Student: How does a small protein grip a surface where greasy tryptophan, phenylalanine and leucine side chains sit right beside charged arginines and exposed backbone? Grease wants to be covered, charge wants a partner, and one face of the binder has to satisfy both. The target here is an ABC transporter ATPase from Aureispira, and the sequence may be just one domain of it.

Target sequence: MIDYNQFPNESRVWIYQSNTAFSEEQANLLRKKLQHFVAQWQSHGAPVKAWADIKYNRFIVLMVDENQEAPSGCSIDSSVAMIKEIEVEMNVDLFDRLNFAYKTDSSTVESADRIDFSNLYASSIINDQTIVFNNLVNTKIDLENKWEVPLADSWHANMV

Starting binder, 67 residues: MTKEEKEKEVKEALDLMKDVLQNSKFTDEDLEAIFTAKEIYQSGGYNSEKERKEIISIGKKFKKKYQ

Predicted starting complex, target first:
């Protein structure tokens, strides 16, 4: 798989958050599935320059360098189909937009719906410095700089 | 409209949605709409007249609601 460091800052990013954490076994199987997908991913018969990974055993991250070959609508549809296969295979929900992830330590991610997220804040289990995940980022540079942010700096602050 | 003009209009709508999220007590419906707009944008939907108008329509609803 092409090295992450070879992608320009404007590379397009998709983030799919699982409602439950992947086991280590599931994450290993998913990494292999993702590696196979990006290796064969094409648009109009040309290879798409792509990268994929699992983050925190909870997020699938897919990235494309559009300067080489922008994926067609059909190519993007094939990536969505792959994500839907993962949902079935792993019995997870990867499309719940109202499930809010937060860090409990440097490597552990939990999630909550809006009501539970607000209650976690009111009881000081999470706070303004808690790292939350802005899954609305679209680029490599924003993935690096704006994806994992303190709650106080995120739109999540307006839910508490 | 040129490709550049369509892109600019769509980005301005998405920027408005982002500003609403950062500055307002948004609803679950608002957040669902913004994720929908992002998904359309990421699929290259701004090149389809129907999909571009859908993003713009969401932006107009936010402007009306939060202006």
């Amino acid at each position: 798989m092409i090295d992450y460091n070879q992608f320009p800052n404007e590379s397009r990013v998709w983030i799919y958050q699982s409602n439950t954490a992947f086991s280590e076994e599931q994450a290993n199987l998913l990494r292999k599935k993702l590696q196979h997908f990006v290796a064969q991913w094409q648009s109009h018969g040309a290879p798409v320059k792509a990268w994929a990974d699992i983050k925190y055993n909870r997020f699938i991250v897919l990235m494309v360098d559009e300067n080489q070959e922008a994926p067609s609508g059909c190519s993007i549809d094939s990536s969505v189909a792959m994500i839907k296969e993962i949902e079935v295979e792993m019995n997870v929900d990867l499309f719940d937009r109202l499930n809010f992830a937060y860090k409990t330590d440097s490597s552990t991610v939990e999630s909550a719906d809006r009501i539970d997220f607000s209650n976690l804040y009111a009881s000081s289990i999470i706070n303004d410095q808690t790292i939350v995940f802005n899954n609305l980022v679209n680029t490599k540079i924003d993935l690096e700089n704006k994806w994992e942010v303190p709650l106080a700096d995120s739109w999540h602050a307006n839910m508490v | 409209m040129t490709k550049e003009e369509k892109e600019k209009e769509v980005k301005e709508a998405l920027d408005l949605m982002k500003d609403v999220l950062q500055n307002s007590k948004f609803t679950d419906e608002d957040l669902e709409a913004i994720f929908t707009a992002k998904e359309i944008y990421q699929s290259g939907g701004y090149n389809s007249e129907k999909e571009r108008k859908e993003i713009i329509s969401i932006g107009k609803k936010f402007k009306k609601k939060y202006q």

Tutor: One caution first: the structures and the verdicts on binding are all computed, and none comes from an experiment. In the starting model, the end of the binder's helix 1, the loop after it and helix 2 make the contacts. Each step tests several changes together on the current lead, so credit or blame is usually shared.

Student: The first step is F26H/K38F/Q42R. In the starting design, loop residue F26 lies against the target's W155, N158 and M159, and its backbone hydrogen-bonds to R114. On helix 2, the K38 side chain bonds to the backbone of target N135 and touches L136 and N138. Q42 lies on W14, pairs with R12 through its own backbone, and uses its side chain to reach N138 and the backbone of V13. What happens?

Tutor: A large predicted loss, so the starting design stays the lead. H26 keeps only N158 and F38 only L136. R42 gains bonds to the backbones of W14 and N135 but gives up V13 and N138. Histidine is more polar than phenylalanine, which may suit this greasy pocket less, though the three changes can't be separated.

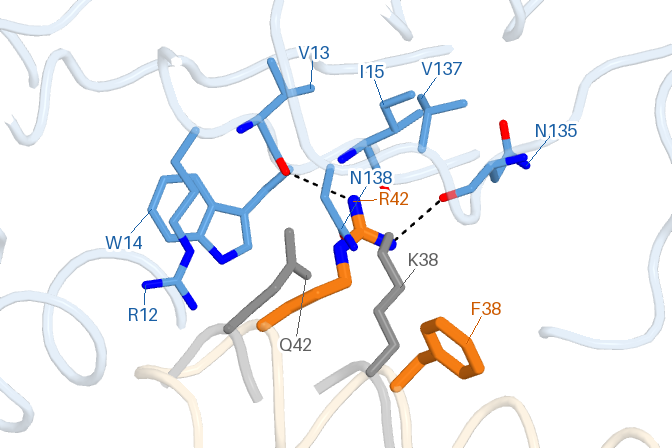
Close-up of Q42R and K38F beside target residues including R12, W14, N135 and N138, with old side chains gray, new ones orange and the target blue. Here and below, any dashes link polar atoms that lie close in one sampled model; the description keeps to bonds found in a majority of the models.

Student: Next is L21G/F35A/T36L. L21, near the end of helix 1, covers target W155 and has a backbone bond to N158. On helix 2, F35 touches R97, N135 and L136, while T36 hydrogen-bonds to R97.

Tutor: This is computed to be strongly unfavorable, and the lead is unchanged. The model doesn't settle on a trustworthy placement, so there are no new contacts to read. Glycine and alanine strip away most of the greasy bulk at two positions, which is a plausible cause.

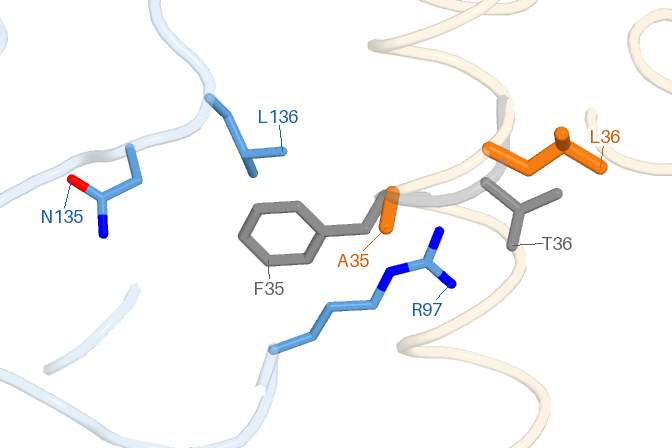
F35A and T36L near the target's R97, N135 and L136, with the variant laid onto the earlier design's pose.

Student: Then E7K/Q22M/E39D. E7, on helix 1, has no steady target contact. Q22 lies on target W155 with a backbone bond to N158, and E39, on helix 2, forms a salt bridge with R97.

Tutor: A predicted gain, and all three changes carry forward into a new lead. K7 forms a salt bridge with the target's E66, M22 now reaches S154 as well as W155, and D39 keeps its bridge to R97. Meanwhile the binder's E32 lets go of R97 and keeps only L98. Methionine is greasier than glutamine, so it probably suits W155 better, but no step isolates it.

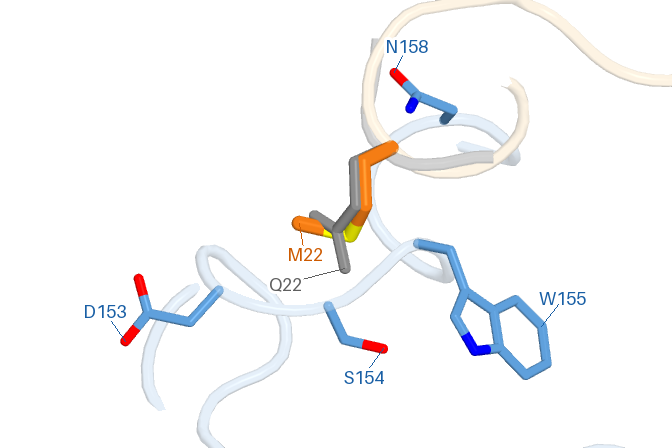
Q22M beside the target's D153, S154, W155 and N158.

Student: On that lead comes I34V/K38N/S43K, all on helix 2. I34 rests on target L136. K38 also touches L136, and its side chain bonds to the backbones of N135 and V137. S43 sits against I76.

Tutor: Another predicted gain, so these three join the current lead too. V34 holds its place on L136. N38 also stays there and hydrogen-bonds to N138 instead of the two backbones. K43 keeps I76 and adds a salt bridge to D77. That pairing of opposite charges is a likely contributor.

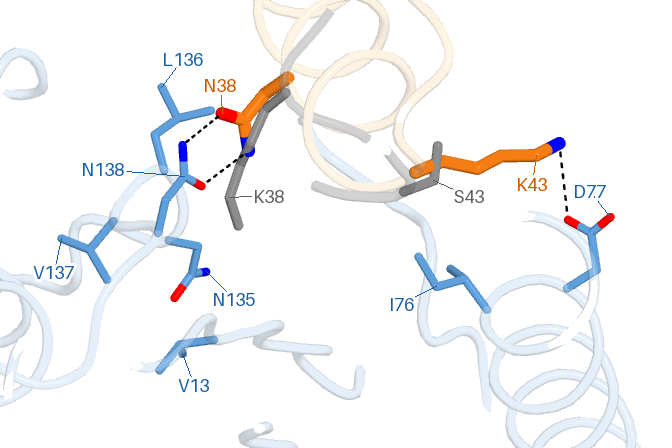
K38N and S43K with target residues including I76, D77, L136 and N138.

Student: Now D28Y/Q42D/K43I. D28, at the start of helix 2, touches target L98 and forms a salt bridge with R114. Q42 has its network around R12, V13, W14 and N138, and K43 has its bridge to D77.

Tutor: A large predicted loss, and the lead stands. Again there is no dependable pose, so new contacts can't be described. The set removes the binder's half of two salt bridges, to R114 and to D77, which may well matter.

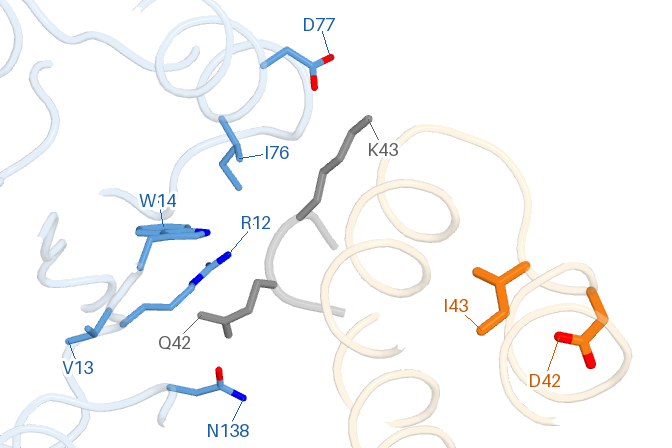
Q42D and K43I near the target's R12, V13, W14, I76, D77 and N138, with the variant laid onto the earlier design's pose.

Student: What about E32W/V34I/F35E? E32 touches target L98, V34 sits on L136, and F35 covers R97, N135, L136 and W155.

Tutor: It is computed to be unfavorable, by a plain margin, so the lead doesn't move. W32 gains contact with R97, including a backbone bond, and I34 only grazes L136. E35 makes a salt bridge with R97 but abandons N135, L136 and W155. A charged side chain is probably a poor substitute for a greasy one against leucine and tryptophan.

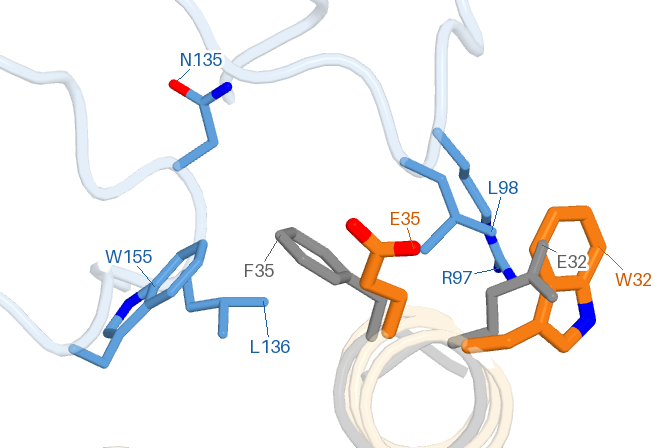
F35E and E32W beside the target's R97, L98, N135, L136 and W155.

Student: The next step is L21Y/F26H/D39E. L21 and F26 both lie against target W155, each with a backbone bond, to N158 and R114 respectively. D39 bridges to R97.

Tutor: A large predicted loss, and nothing is carried forward. Yet Y21 retains both of L21's contacts, and E39 retains the salt bridge. H26 stays near N158 and M159 and bonds to the backbone of W155, no longer covering its side chain. The binder's E32 and T36 even pick up bonds to R97. These contacts don't explain so large a drop.

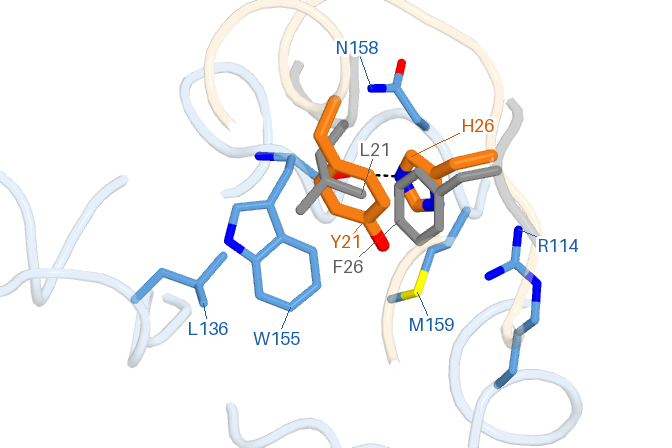
F26H and L21Y with the target's R114, L136, W155, N158 and M159.

Student: L21Y returns in L21Y/S24F/T27S. The two loop residues do little: S24 brushes target N158 and T27 brushes R114.

Tutor: A predicted loss, smaller than the previous one, and the lead remains. Y21 touches L136 as well as W155. F24 still only brushes N158, and S27 brushes M159 instead of R114. Elsewhere, K18 loses its side-chain bond to the backbone of L136, and F26 loses its backbone bond to R114. Those missing bonds may offset the extra contact.

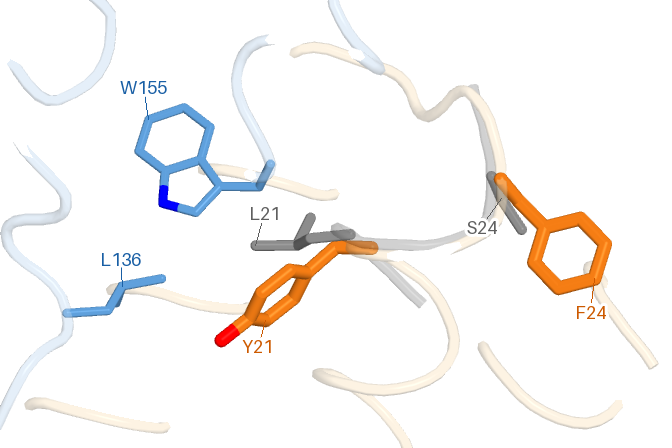
L21Y and S24F near the target's L136 and W155.

Student: Then S24N/F26L/E32L. S24 brushes target N158, F26 covers W155, N158 and M159 with its backbone bonded to R114, and E32 touches L98.

Tutor: No real change is predicted, so the current lead is kept. N24 gains a backbone bond to N158. L26 keeps its backbone bond to R114 but loses F26's other contacts, and L32 touches R97 as well as L98. The K25 side chain drops its bond to the backbone of V160. Gains and losses may simply balance.

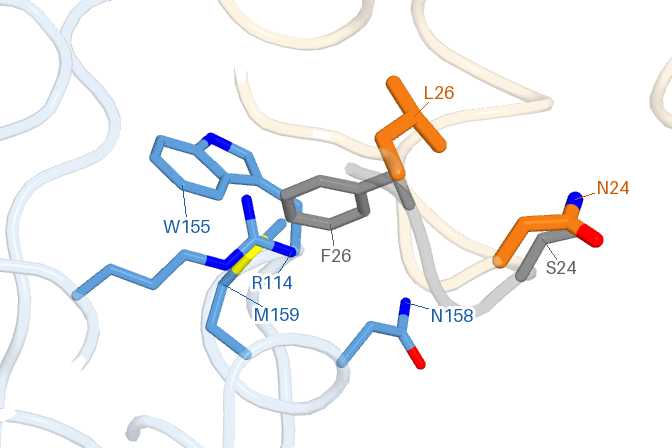
F26L and S24N beside the target's R114, W155, N158 and M159.

Student: Next, L14F/L21V/D28Y. L14, on helix 1, grazes target N138. L21 covers W155 and has its backbone bond to N158, and D28 pairs with R114.

Tutor: This is computed to be strongly unfavorable. F14 grazes L136 and N138. V21 still meets W155 but loses the backbone bond. Y28 touches R114 and M159 without a salt bridge, and K18, M22 and K25 each lose a hydrogen bond to the target. Tyrosine has no negative charge to offer R114, one likely part of the cost.

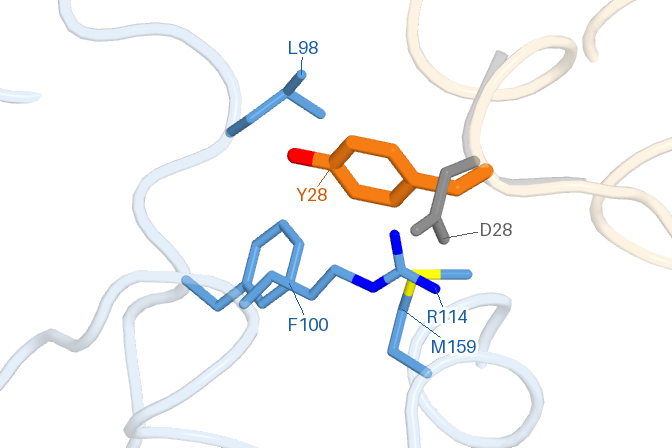
D28Y near the target's L98, F100, R114 and M159, with the old binder laid onto the new pose.

Student: N23S/L31W/V34F puts two aromatics on helix 2. L31 touches target L98, F100 and W155, and V34 rests on L136. N23, on helix 1, grazes N158.

Tutor: A large predicted loss, with the lead unchanged. W31 holds W155 and adds M159 but gives up L98 and F100. F34 stays on L136, while S23 has no steady contact. Nearby, F26 comes away from W155 and N158. The added aromatic bulk may crowd this face, though that is only an inference.

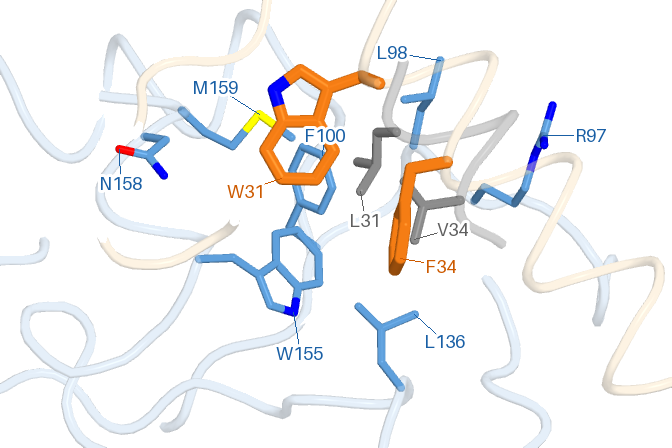
L31W and V34F with target residues including L98, F100, L136 and W155.

Student: M22L/F26I/F35W swaps greasy for greasy throughout. M22 lies on target S154 and W155, F26 covers W155, N158 and M159, and F35 spans R97, N135, L136 and W155.

Tutor: The prediction barely moves, so the lead stays. L22 repeats M22's contacts, including the backbone bond to N158. I26 moves its backbone bond from R114 to N158 and loses W155. W35 also loses W155 but keeps the rest of F35's contacts. Preserving greasy character at all three positions may be why little changes.

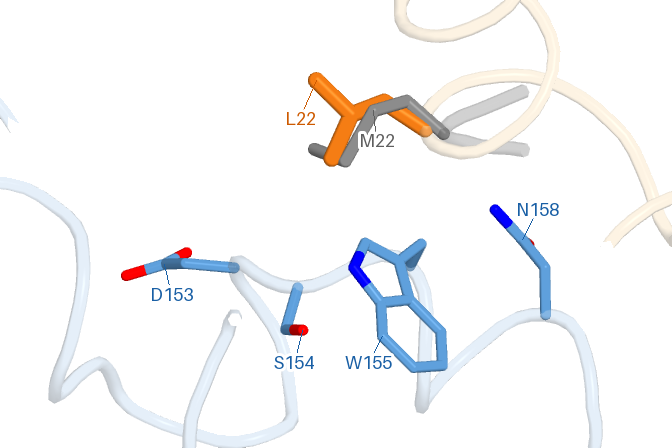
M22L beside the target's D153, S154, W155 and N158.

Student: Now K18S/L21V/D39Y. The K18 side chain bonds to the backbone of target L136, L21 covers W155, and D39 bridges to R97.

Tutor: A large predicted loss. S18 has no steady contact. V21 keeps both of L21's contacts this time. Y39 only skims V80 and R97, although the binder's E32 takes up a salt bridge to R97. Serine is much shorter than lysine and tyrosine lacks aspartate's charge, so either could contribute.

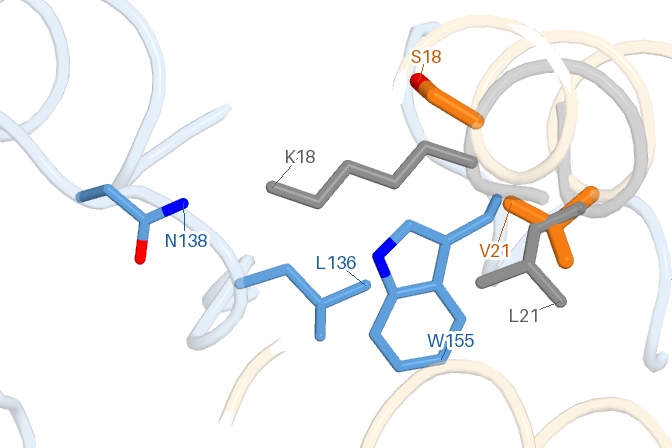
L21V and K18S near the target's L136, N138 and W155.

Student: And M22I/D39P/Y41F? M22 lies on target S154 and W155, D39 bridges to R97, and Y41 grazes N138.

Tutor: A large predicted loss again, with no reliable pose and so no new contacts to discuss. Proline tends to disrupt a helix, and position 39 sits within helix 2, so it is a natural suspect. The step doesn't isolate it.

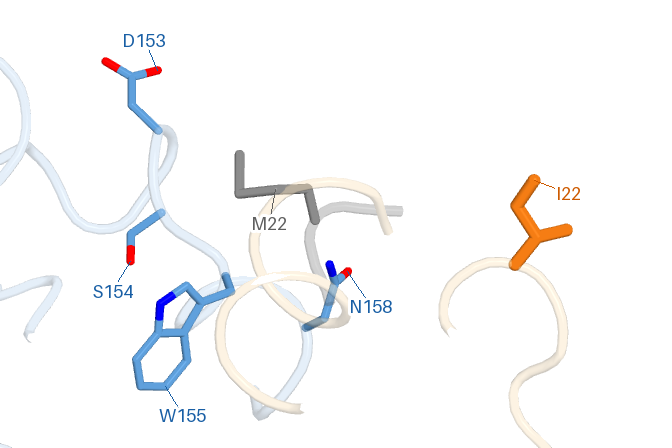
M22I near the target's D153, S154, W155 and N158, with the variant laid onto the earlier design's pose.

Student: K25R/E32D/Q42D looks gentler. The side chain of loop residue K25 bonds to the backbone of target V160, E32 touches L98, and Q42 has its network.

Tutor: It is still a predicted loss, of plain size. R25 keeps the bond to V160, and D32 trades L98 for a salt bridge with R97. D42 keeps W14, the backbone bond to R12 and a hydrogen bond to N138, but loses the one to V13's backbone. Aspartate is shorter than glutamine, which may limit its reach.

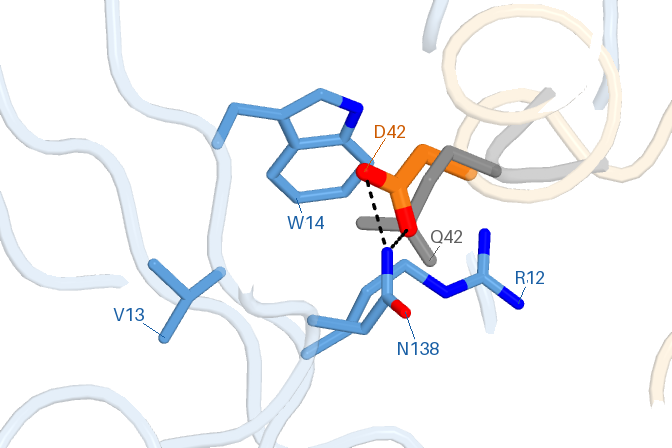
Q42D with the target's R12, V13, W14 and N138.

Student: Then L21R/E32W/K43Y. L21 covers target W155, E32 touches L98, and K43 pairs with D77 while resting on I76.

Tutor: A large predicted loss, and the binder shifts in its modelled pose. R21 and W32 have no steady contact. Y43 moves onto W14, Y16 and V80, with a hydrogen bond to Y16, and the bridge to D77 is gone. M22 and F26 both come off W155. Putting a charged arginine in a greasy position may be part of the trouble.

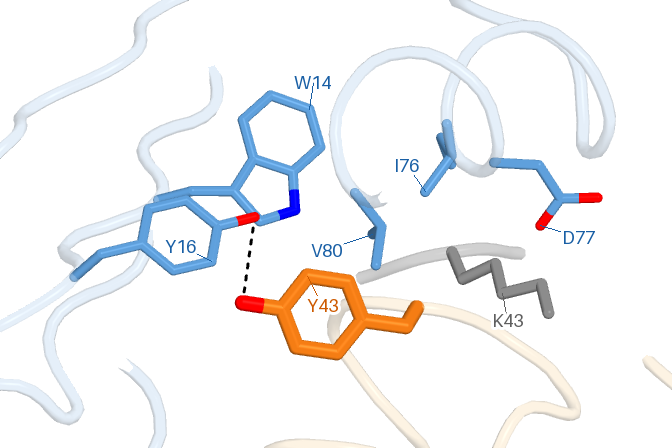
K43Y beside the target's W14, Y16, I76, D77 and V80.

Student: S24T/T27Y/L31Q mixes loop and helix. S24 and T27 brush target N158 and R114, and L31 covers L98, F100 and W155.

Tutor: A predicted loss, plain rather than large. T24 and Y27 brush the same residues as before. Q31 keeps F100 and W155 and bonds to the backbone of R97, but leaves L98. Glutamine's polarity probably fits this greasy spot less well than leucine.

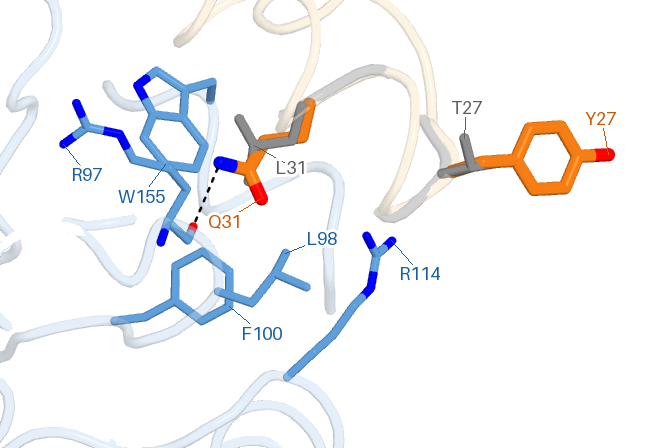
L31Q and T27Y near the target's R97, L98, F100, R114 and W155.

Student: And K18H/L31V/F35E? K18 bonds to the backbone of target L136, L31 covers L98, F100 and W155, and F35 spans R97, N135, L136 and W155.

Tutor: A large predicted loss, so the lead stands. H18 merely skims L136. V31 loses W155, and E35 keeps R97 and L136 but loses N135 and W155. Less greasy cover over W155 is a reasonable explanation, shared between two of the changes.

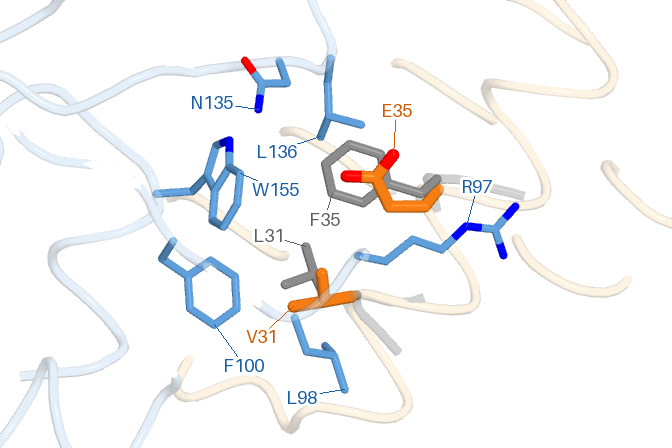
F35E and L31V with the target's R97, L98, F100, N135, L136 and W155.

Student: So which design is the overall best?

Tutor: The one that combines E7K/Q22M/E39D with I34V/K38N/S43K. It has a plain predicted gain over the start, and its modelled interface is confident.

Final binder: MTKEEKKKEVKEALDLMKDVLMNSKFTDEDLEAVFTANDIYQKGGYNSEKERKEIISIGKKFKKKYQ

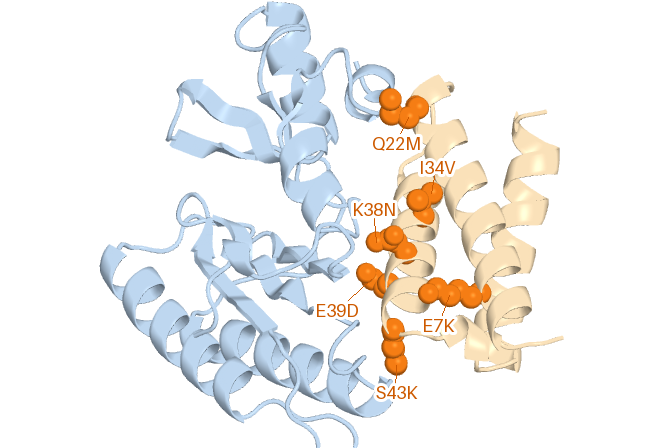
The whole final complex, with the target pale blue, the binder pale orange and the side chains that differ from the start shown as orange spheres.

Student: What does this target want from a binder, then?

Tutor: The predictions favor a greasy core flanked by well-placed charges. Toward target W155, keep leucine at 21 and 31. Every replacement tried at either position comes with a predicted loss, always in company with other changes. Position 22 favors methionine, with leucine apparently tolerated. Position 26 accepts phenylalanine, leucine or isoleucine, while both sets with histidine fall sharply. At 35, phenylalanine or tryptophan looks suitable, and alanine or glutamate looks risky.

Student: And the charges?

Tutor: Keep a negative charge at 28 for target R114 and aspartate at 39 for R97, and a lysine at 43 for D77. Both sets with tyrosine at 28 lose heavily, as do those with isoleucine or tyrosine at 43. At 39, glutamate serves in the starting design, but the set that restores it loses, for reasons the contacts leave unclear. Lysine at 18 also seems worth keeping for its bond to the backbone of L136.

Student: What about the rest of helix 2?

Tutor: Keep glutamine at 42, since arginine and aspartate both come with losses. Asparagine at 38 and a compact valine at 34 belong to the best design, while phenylalanine at either position appears only in sets that lose heavily. Position 32 is less clear: leucine comes with no real change, tryptophan and aspartate with losses. Above all, avoid placing charge where the binder should cover grease, removing the partner of a target charge, or putting proline within helix 2. Because the changes come in groups, treat each of these as a lean, not a rule.